The target was the transcription regulator TrmB N-terminal domain-containing protein from Ignisphaera.

Target sequence: MSQQQDLVLKIVELLKYLEVLEGDEKTSHTLDELSKRWGVDADRARGILRKLRREGFVRRTRSGRYKLTLAAKVLIRIYKRVKR

Starting nanobody, numbered sequentially rather than by an antibody scheme: EVQLVESGGRLVRTGGSLRLSCAASGRTSSILAIGWFRQAPGKEREVVAAIIWYGDLSWHADFVKGRFTISRDNAKNTVYLQMNSLKPEDTAVYYCAAGVRGGGRLSFRYWGQGTQVTVSS

A model of the two together, with the target as the first chain:
């Protein structure tokens, strides 16, 4: 139970970064694009991406771009409060 | 490992109602969320609704909002999709899937076989 609560806290905590990757099934992003959109330097963006990949929220494509996993897409929709 | 079995799909008339069930068995303690998905012939699979396994949070797609309701009975390890005001556009195979944490990674790894819903004019 605490491990699932910990995962929920992580998705809520990371939601602001994950929302930037939202799009259709073909949407992907480079490190540089994410660095700019997150407002952080490249080293910080790599750290964020490493965490997102470890949790299973983001995957890296063969071309070195980044996409949301299906699981991340579903969880973002559940926890998102912003869109009205 | 988790097994999911959908049931309840059938032919109904426009405006009718139907309740789908998704019964989970196996290592259900690993489930974080259950989602309902659908796929009509020639179309991409789409997310219909989803619910957190331990909690009250749920989400419904805009195209079913107000008509479909996802719910959960944890005593029965079952998630439901109540479908009201059905339209021909809702015709599809409906799948449930479990989002689990495996190897430290969250994924929708387990899928049911699907249940056909057909809505006639």
């Amino acid at each position: 139970m605490s491990q699932q609560q910990d995962l929920v806290l992580k998705i809520v905590e990371l939601l602001k970064y994950l929302e930037v990757l939202e799009g259709d099934e073909k949407t992907s992003h480079t490190l540089d694009e994410l660095s700019k959109r997150w407002g952080v330097d490249a080293d910080r963006a790599r750290g964020i991406l490493r965490k997102l990949r470890r949790e299973g929220f983001v995957r890296r494509t063969r071309s070195g771009r980044y996409k949301l996993t299906l699981a991340a897409k579903v969880l973002i929709r559940i926890y998102k409060r912003v869109k009205r | 490992e988790v097994q999911l079995v959908e049931s309840g799909g059938r032919l109904v008339r426009t405006g009718g109602s139907l309740r789908l069930s998704c019964a989970a068995s196996g290592r259900t303690s690993s489930i974080l969320a259950i989602g309902w998905f659908r796929q009509a012939p020639g179309k991409e699979r789409e997310v219909v609704a989803a619910i957190i396994w331990y909690g009250d949070l749920s989400w419904h797609a805009d195209f079913v909002k107000g008509r479909f309701t996802i719910s959960r009975d944890n005593a029965k390890n079952t998630v439901y999709l109540q479908m009201n005001s059905l339209k021909p556009e809702d015709t599809a195979v409906y799948y449930c899937a479990a989002g689990v944490r495996g190897g430290g990674r969250l994924s929708f790894r387990y899928w049911g076989q699907g249940t056909q819903v057909t809505v006639s004019s």

None of these binders was made or assayed, and all structures and binding effects are predictions.

The L57Y variant showed reduced predicted binding relative to the starting nanobody, which remained the template, the best design so far. Leucine 57, in CDR2, had rested against I78 and Y79 on a target helix. The tyrosine variant could not be placed on the target with confidence, so there were no new contacts to read. The larger, rigid ring may have fitted that spot poorly.

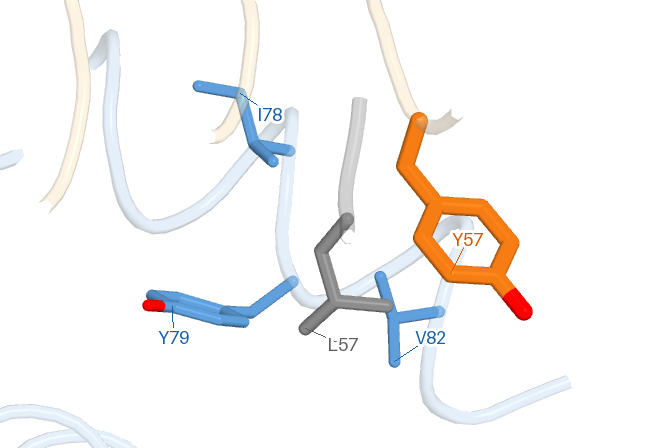
L57Y near target I78, Y79 and V82, with the old side chain in gray, the new one in orange and target residues in blue. Only one of the repeated predictions is pictured each time, with dashes for its possible hydrogen bonds; some don't hold up in repeat predictions, and the text doesn't count them.

In silico, L57I lowered affinity for the target, and it was dropped. Again no reliable binding arrangement emerged. Isoleucine matches leucine in size and hydrophobicity but branches closer to the backbone, which suggested that shape mattered beside target I78 and Y79, or within CDR2 itself.

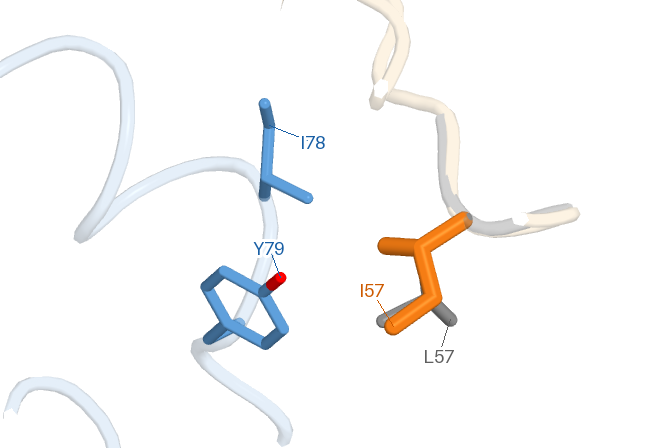
L57I, superimposed on the template, beside target I78 and Y79.

In the V100A/L106W variant, the modelled association with the target was stronger than in the template, and both CDR3 mutations were carried forward. Neither valine nor alanine at 100 made a lasting target contact. Leucine 106 had lain among target L7, F57, A71 and L75, with a main-chain hydrogen bond to the backbone of target E55. Tryptophan kept that bond and the packing on L7 and F57, but not on A71 and L75. A broad indole plausibly suited the leucine and phenylalanine, although the gain could not be assigned to either mutation alone.

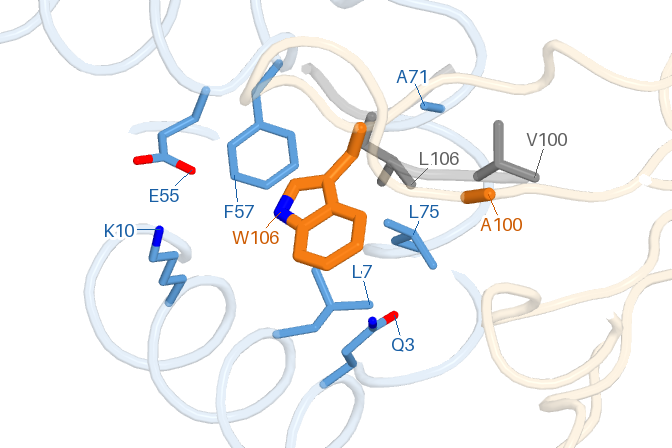
V100A/L106W, with target residues including L7, E55, F57, A71 and L75.

As far as predicted binding went, I52L/R105S was about neutral, and the template stood. In CDR2, isoleucine 52 had touched target I78 and Y79, whereas leucine touched Q4 and I78. In CDR3, arginine 105 had leaned on target E55 and G56, whereas serine hydrogen-bonded to the G56 backbone. Elsewhere, binder Y54 and W106 gained hydrogen bonds to target Q4 and A71, respectively, and binder R101 formed a salt bridge with target D6. However, binder A50 came away from target I78, and binder L57 from target Y79. The polar gains and packing losses may have cancelled.

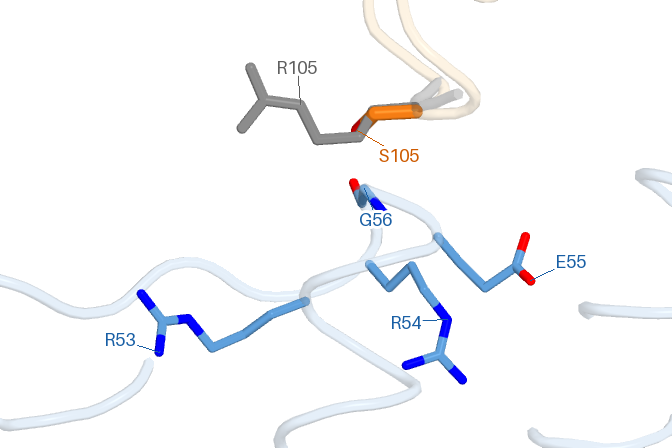
R105S beside target R53, R54, E55 and G56.

The A33S/R105Y variant showed greatly reduced binding in the prediction and was discarded. Alanine 33, in CDR1, had only grazed target L75 and I78, while arginine 105 had lain against target E55 and G56. The variant gave no trustworthy complex. A hydroxyl beside hydrophobic side chains can be costly if it finds no partner, but this variant alone could not separate that effect from the tyrosine's.

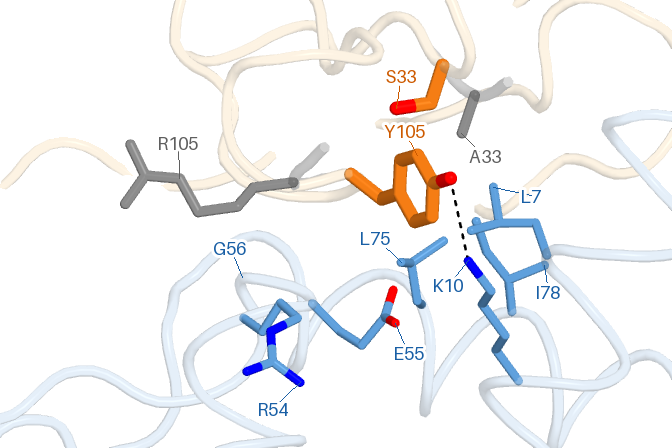
A33S/R105Y, with target residues including E55, G56, L75 and I78.

In silico, L57E/W106L left affinity essentially unaltered, so it was not adopted. Glutamate 57 kept the leucine's contact with target Y79 but lost I78. Back at 106, leucine gave up target F57 and regained A71 and L75, while preserving the L7 contact and the backbone bond to E55. Either large hydrophobic residue therefore seemed workable at 106, and position 57 apparently accepted a flexible, charged chain, though opposing effects could have been hidden in the pair.

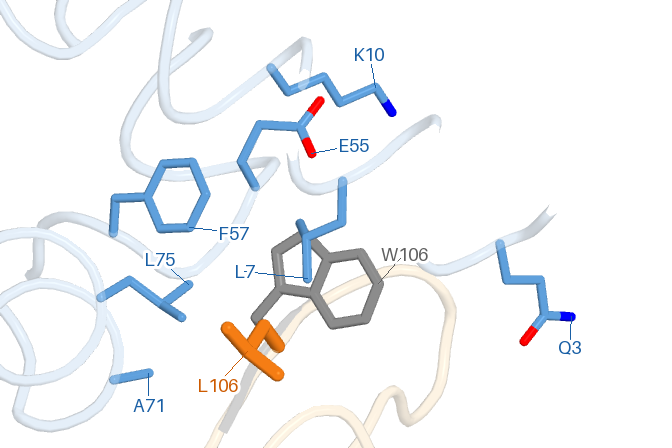
W106L among target residues including L7, E55, F57, A71 and L75.

In the S29D/A50D variant, the computed interaction was far weaker than in the template, and neither mutation was kept. Serine 29, in CDR1, had scarcely reached target Q3, but alanine 50, in CDR2, had sat directly against target I78. With the aspartates, the nanobody's position became uncertain. Burying a carboxylate against isoleucine strips away its water without compensation, so A50D was the likelier cause, although it was not tried alone.

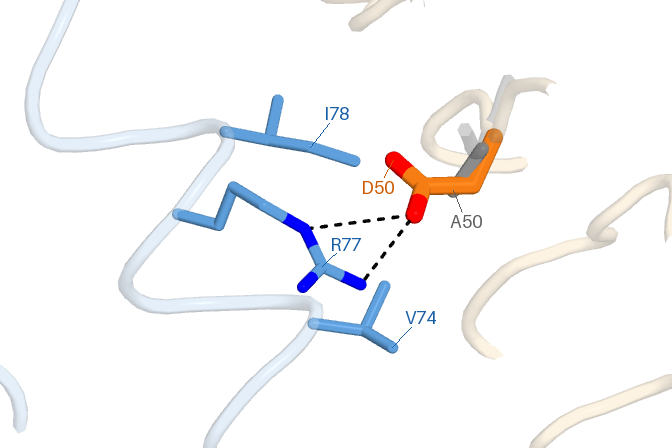
A50D near target V74, R77 and I78.

For predicted binding, I51E/F108D was severely detrimental, and the template was retained. Isoleucine 51, in CDR2, had only brushed target I78, whereas phenylalanine 108, in CDR3, had covered L70, A71 and V74 on the same target helix. No dependable complex was obtained. Aspartate would be a poor replacement for an aromatic ring on that nonpolar surface, and glutamate at 51 might also have disturbed the nanobody's own packing.

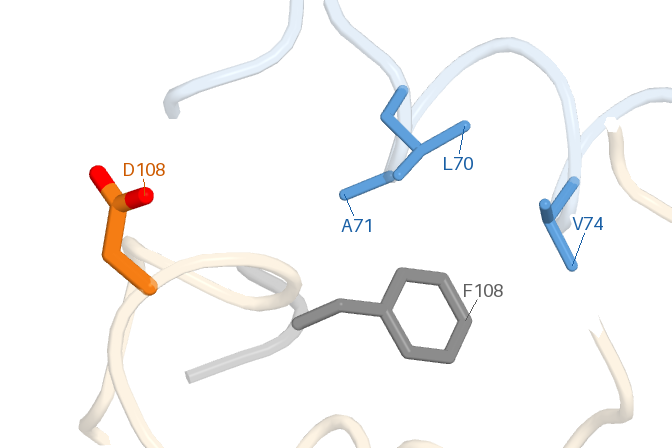
F108D, superimposed on the template, beside target L70, A71 and V74.

The Y54N/R105S variant showed reduced binding in the model and was set aside. Tyrosine 54, in CDR2, had packed against target Q4, which the shorter asparagine hardly reached. Serine 105 only skimmed target R54, E55 and G56, with neither the arginine's packing nor the hydrogen bond seen in I52L/R105S. Contact thinned at both sites, so it was unclear whether one mutation or their combination was responsible.

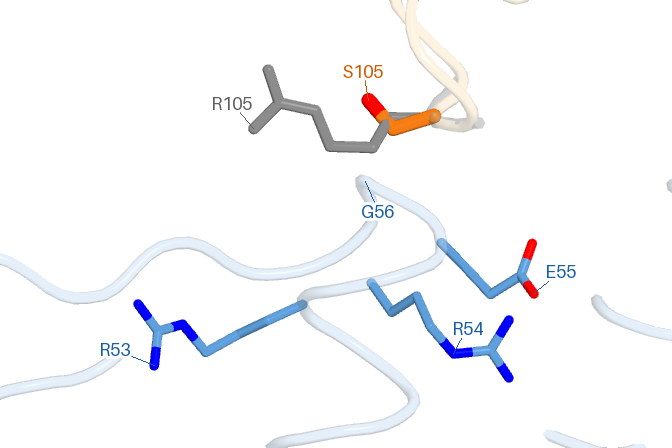
R105S alongside target residues R53 through G56.

In silico, L32N/W59D lowered affinity sharply, and it went no further. In the starting complex, leucine 32 of CDR1 had contacted target Q4 and L7, and tryptophan 59 of CDR2 had lain against target R77 and I78. The variant had no well-defined placement. Both mutations replaced hydrophobic surface with short polar groups, and any attraction between the aspartate and target R77 was apparently too little to compensate.

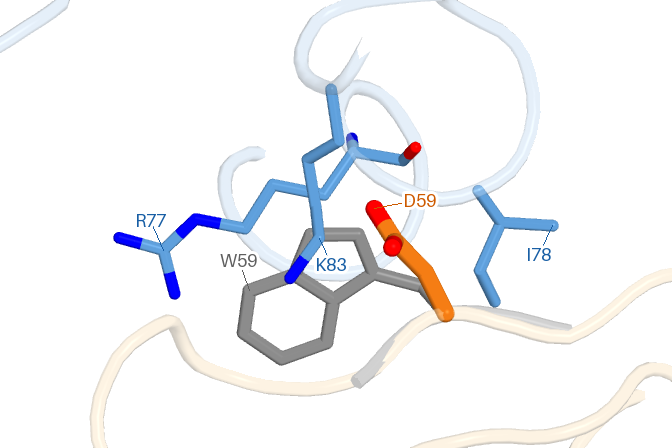
W59D, overlaid on the template, near target R77, I78 and K83.

In the W59E/R101E variant, the predicted association was much weaker than in the template, which stayed in place. Arginine 101, in CDR3, had formed a salt bridge with target E55 while sitting near the like charge of target K10. Glutamate might have suited K10 but would be expected to repel E55, and the other mutation removed the indole from target R77 and I78. The complex was too uncertain to check either idea, but both variants with an acid at 59 had now fared badly.

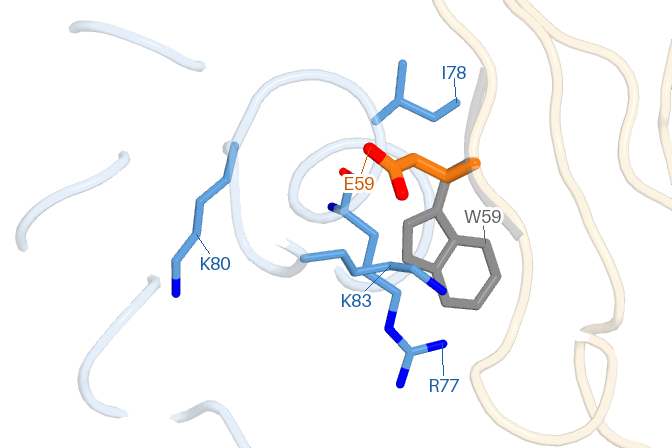
W59E, overlaid on the template, near target R77, I78, K80 and K83.

As far as modelled binding went, G99L/R105K was beneficial, and this variant became the template. Glycine 99, in CDR3, had made no persistent target contact, whereas leucine reached target A71 and L75, the residues left uncovered when 106 became tryptophan. Lysine 105 preserved the arginine's packing on target E55 and G56 and added a hydrogen bond to the backbone of target R53. Binder R101 also no longer sat close to target K10, although binder W111 lost its contact with target L70. Filling the hydrophobic gap was an attractive explanation, but the polar changes could have contributed too.

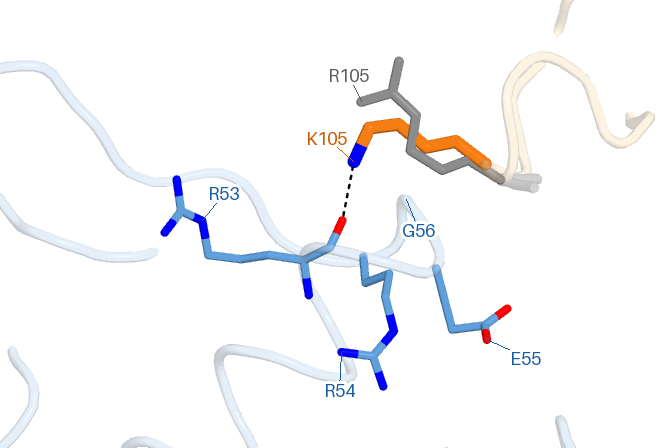
R105K beside target R53, R54, E55 and G56.

The I31R/R101P variant showed roughly unchanged predicted binding and was not carried forward. Position 31, in CDR1, made only glancing contact with target Q4 as either isoleucine or arginine. Proline 101 lost the salt bridge to target E55 and had no stable contact in its place, while binder L32 picked up packing on target L7. The salt bridge thus appeared dispensable, at least in this combination.

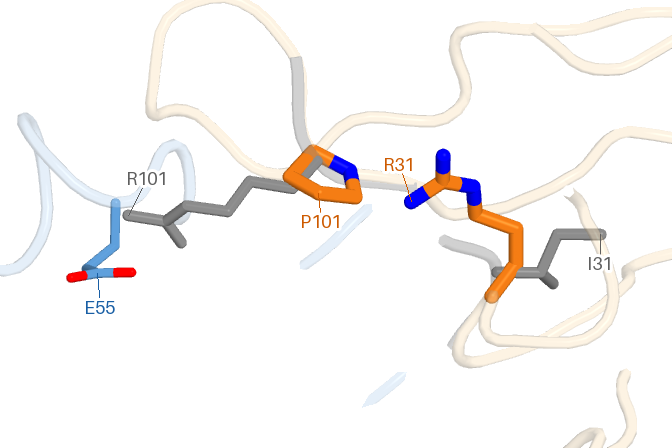
I31R/R101P, shown with target E55.

In silico, Y54N on its own raised affinity for the target, and it was taken into the template. As before, asparagine barely reached target Q4, where tyrosine had packed. The gains lay in CDR3, where binder W106 added packing on target I11 and a further hydrogen bond to target E55. The smaller residue may have let the nanobody settle differently. Since Y54N/R105S had done worse on an earlier template, any such benefit seemed to depend on the rest of the sequence, or had been outweighed there by the serine.

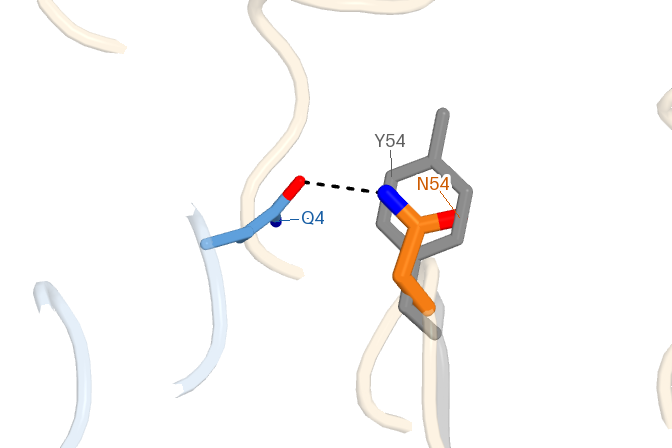
Y54N next to target Q4.

In the S58W/W106Q variant, the computed hold on the target was far weaker than in the template, and both mutations were rejected. Serine 58, in CDR2, had been at the edge of contact with target I78 and R81, and tryptophan added packing and a backbone hydrogen bond to R81. Glutamine 106 retained target L7 and F57 and the main-chain bond to E55, but lost I11, along with the packing and the additional hydrogen bond at E55. Putting a polar amide in a site that had accepted leucine and tryptophan probably caused the loss, though a cost from the bulky residue at 58 could not be excluded.

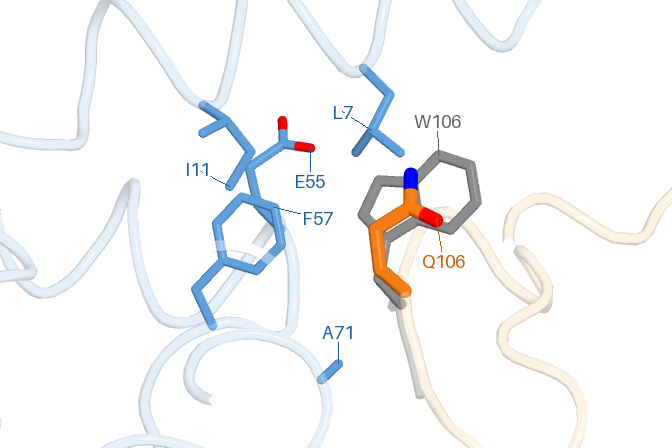
W106Q among target L7, I11, E55, F57 and A71.

For predicted binding, K105Y was effectively neutral, so lysine stayed. Tyrosine kept the contacts with target E55 and G56 and lost the hydrogen bond to the R53 backbone, which suggested that this bond was not essential. The tolerance also pointed toward G99L as the main contributor in G99L/R105K, and toward A33S as the liability in A33S/R105Y, although neither was isolated and the templates differed.

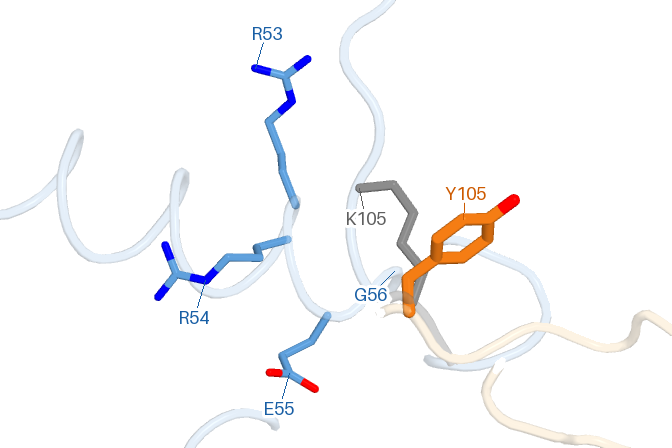
K105Y beside target R53, R54, E55 and G56.

The best design overall was Y54N/G99L/V100A/R105K/L106W. It was predicted to bind far better than the starting nanobody, and its interface was modelled with confidence.

Final sequence: EVQLVESGGRLVRTGGSLRLSCAASGRTSSILAIGWFRQAPGKEREVVAAIIWNGDLSWHADFVKGRFTISRDNAKNTVYLQMNSLKPEDTAVYYCAALARGGGKWSFRYWGQGTQVTVSS

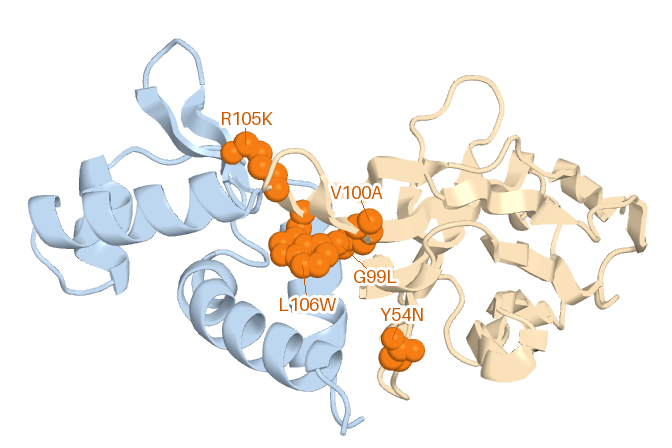
The whole final complex, with the target in pale blue, the binder in pale orange and the side chains that differ from the start as orange spheres.

Taken together, the predictions favored a binder that covered the target's hydrophobic helical surface, from L70 to Y79, along with the neighboring L7, I11 and F57. In CDR3, that meant a large hydrophobic residue at 106, tryptophan or leucine, with its backbone bonded to target E55, plus leucine at 99 against target A71 and L75 and phenylalanine at 108 over target L70, A71 and V74. Binder L32 and framework F37 extended this cover to target L75 and L70, respectively. Around target I78, the favored CDR2 had a small alanine at 50, aliphatic residues at 52 and 57, and tryptophan at 59.

The polar margins looked more forgiving. Binder position 105 accepted lysine or tyrosine, and asparagine was preferred to tyrosine at 54 once L99 and K105 were present. Salt bridges joined binder R101 to target E55 and binder D62 to target R81, though the former seemed expendable and the latter was never probed. The predictions argued against tyrosine or isoleucine at 57 and, on the evidence of paired mutations only, against acidic or small polar replacements at binder positions 32, 33, 50, 59, 106 and 108, where the target offered mainly nonpolar surface.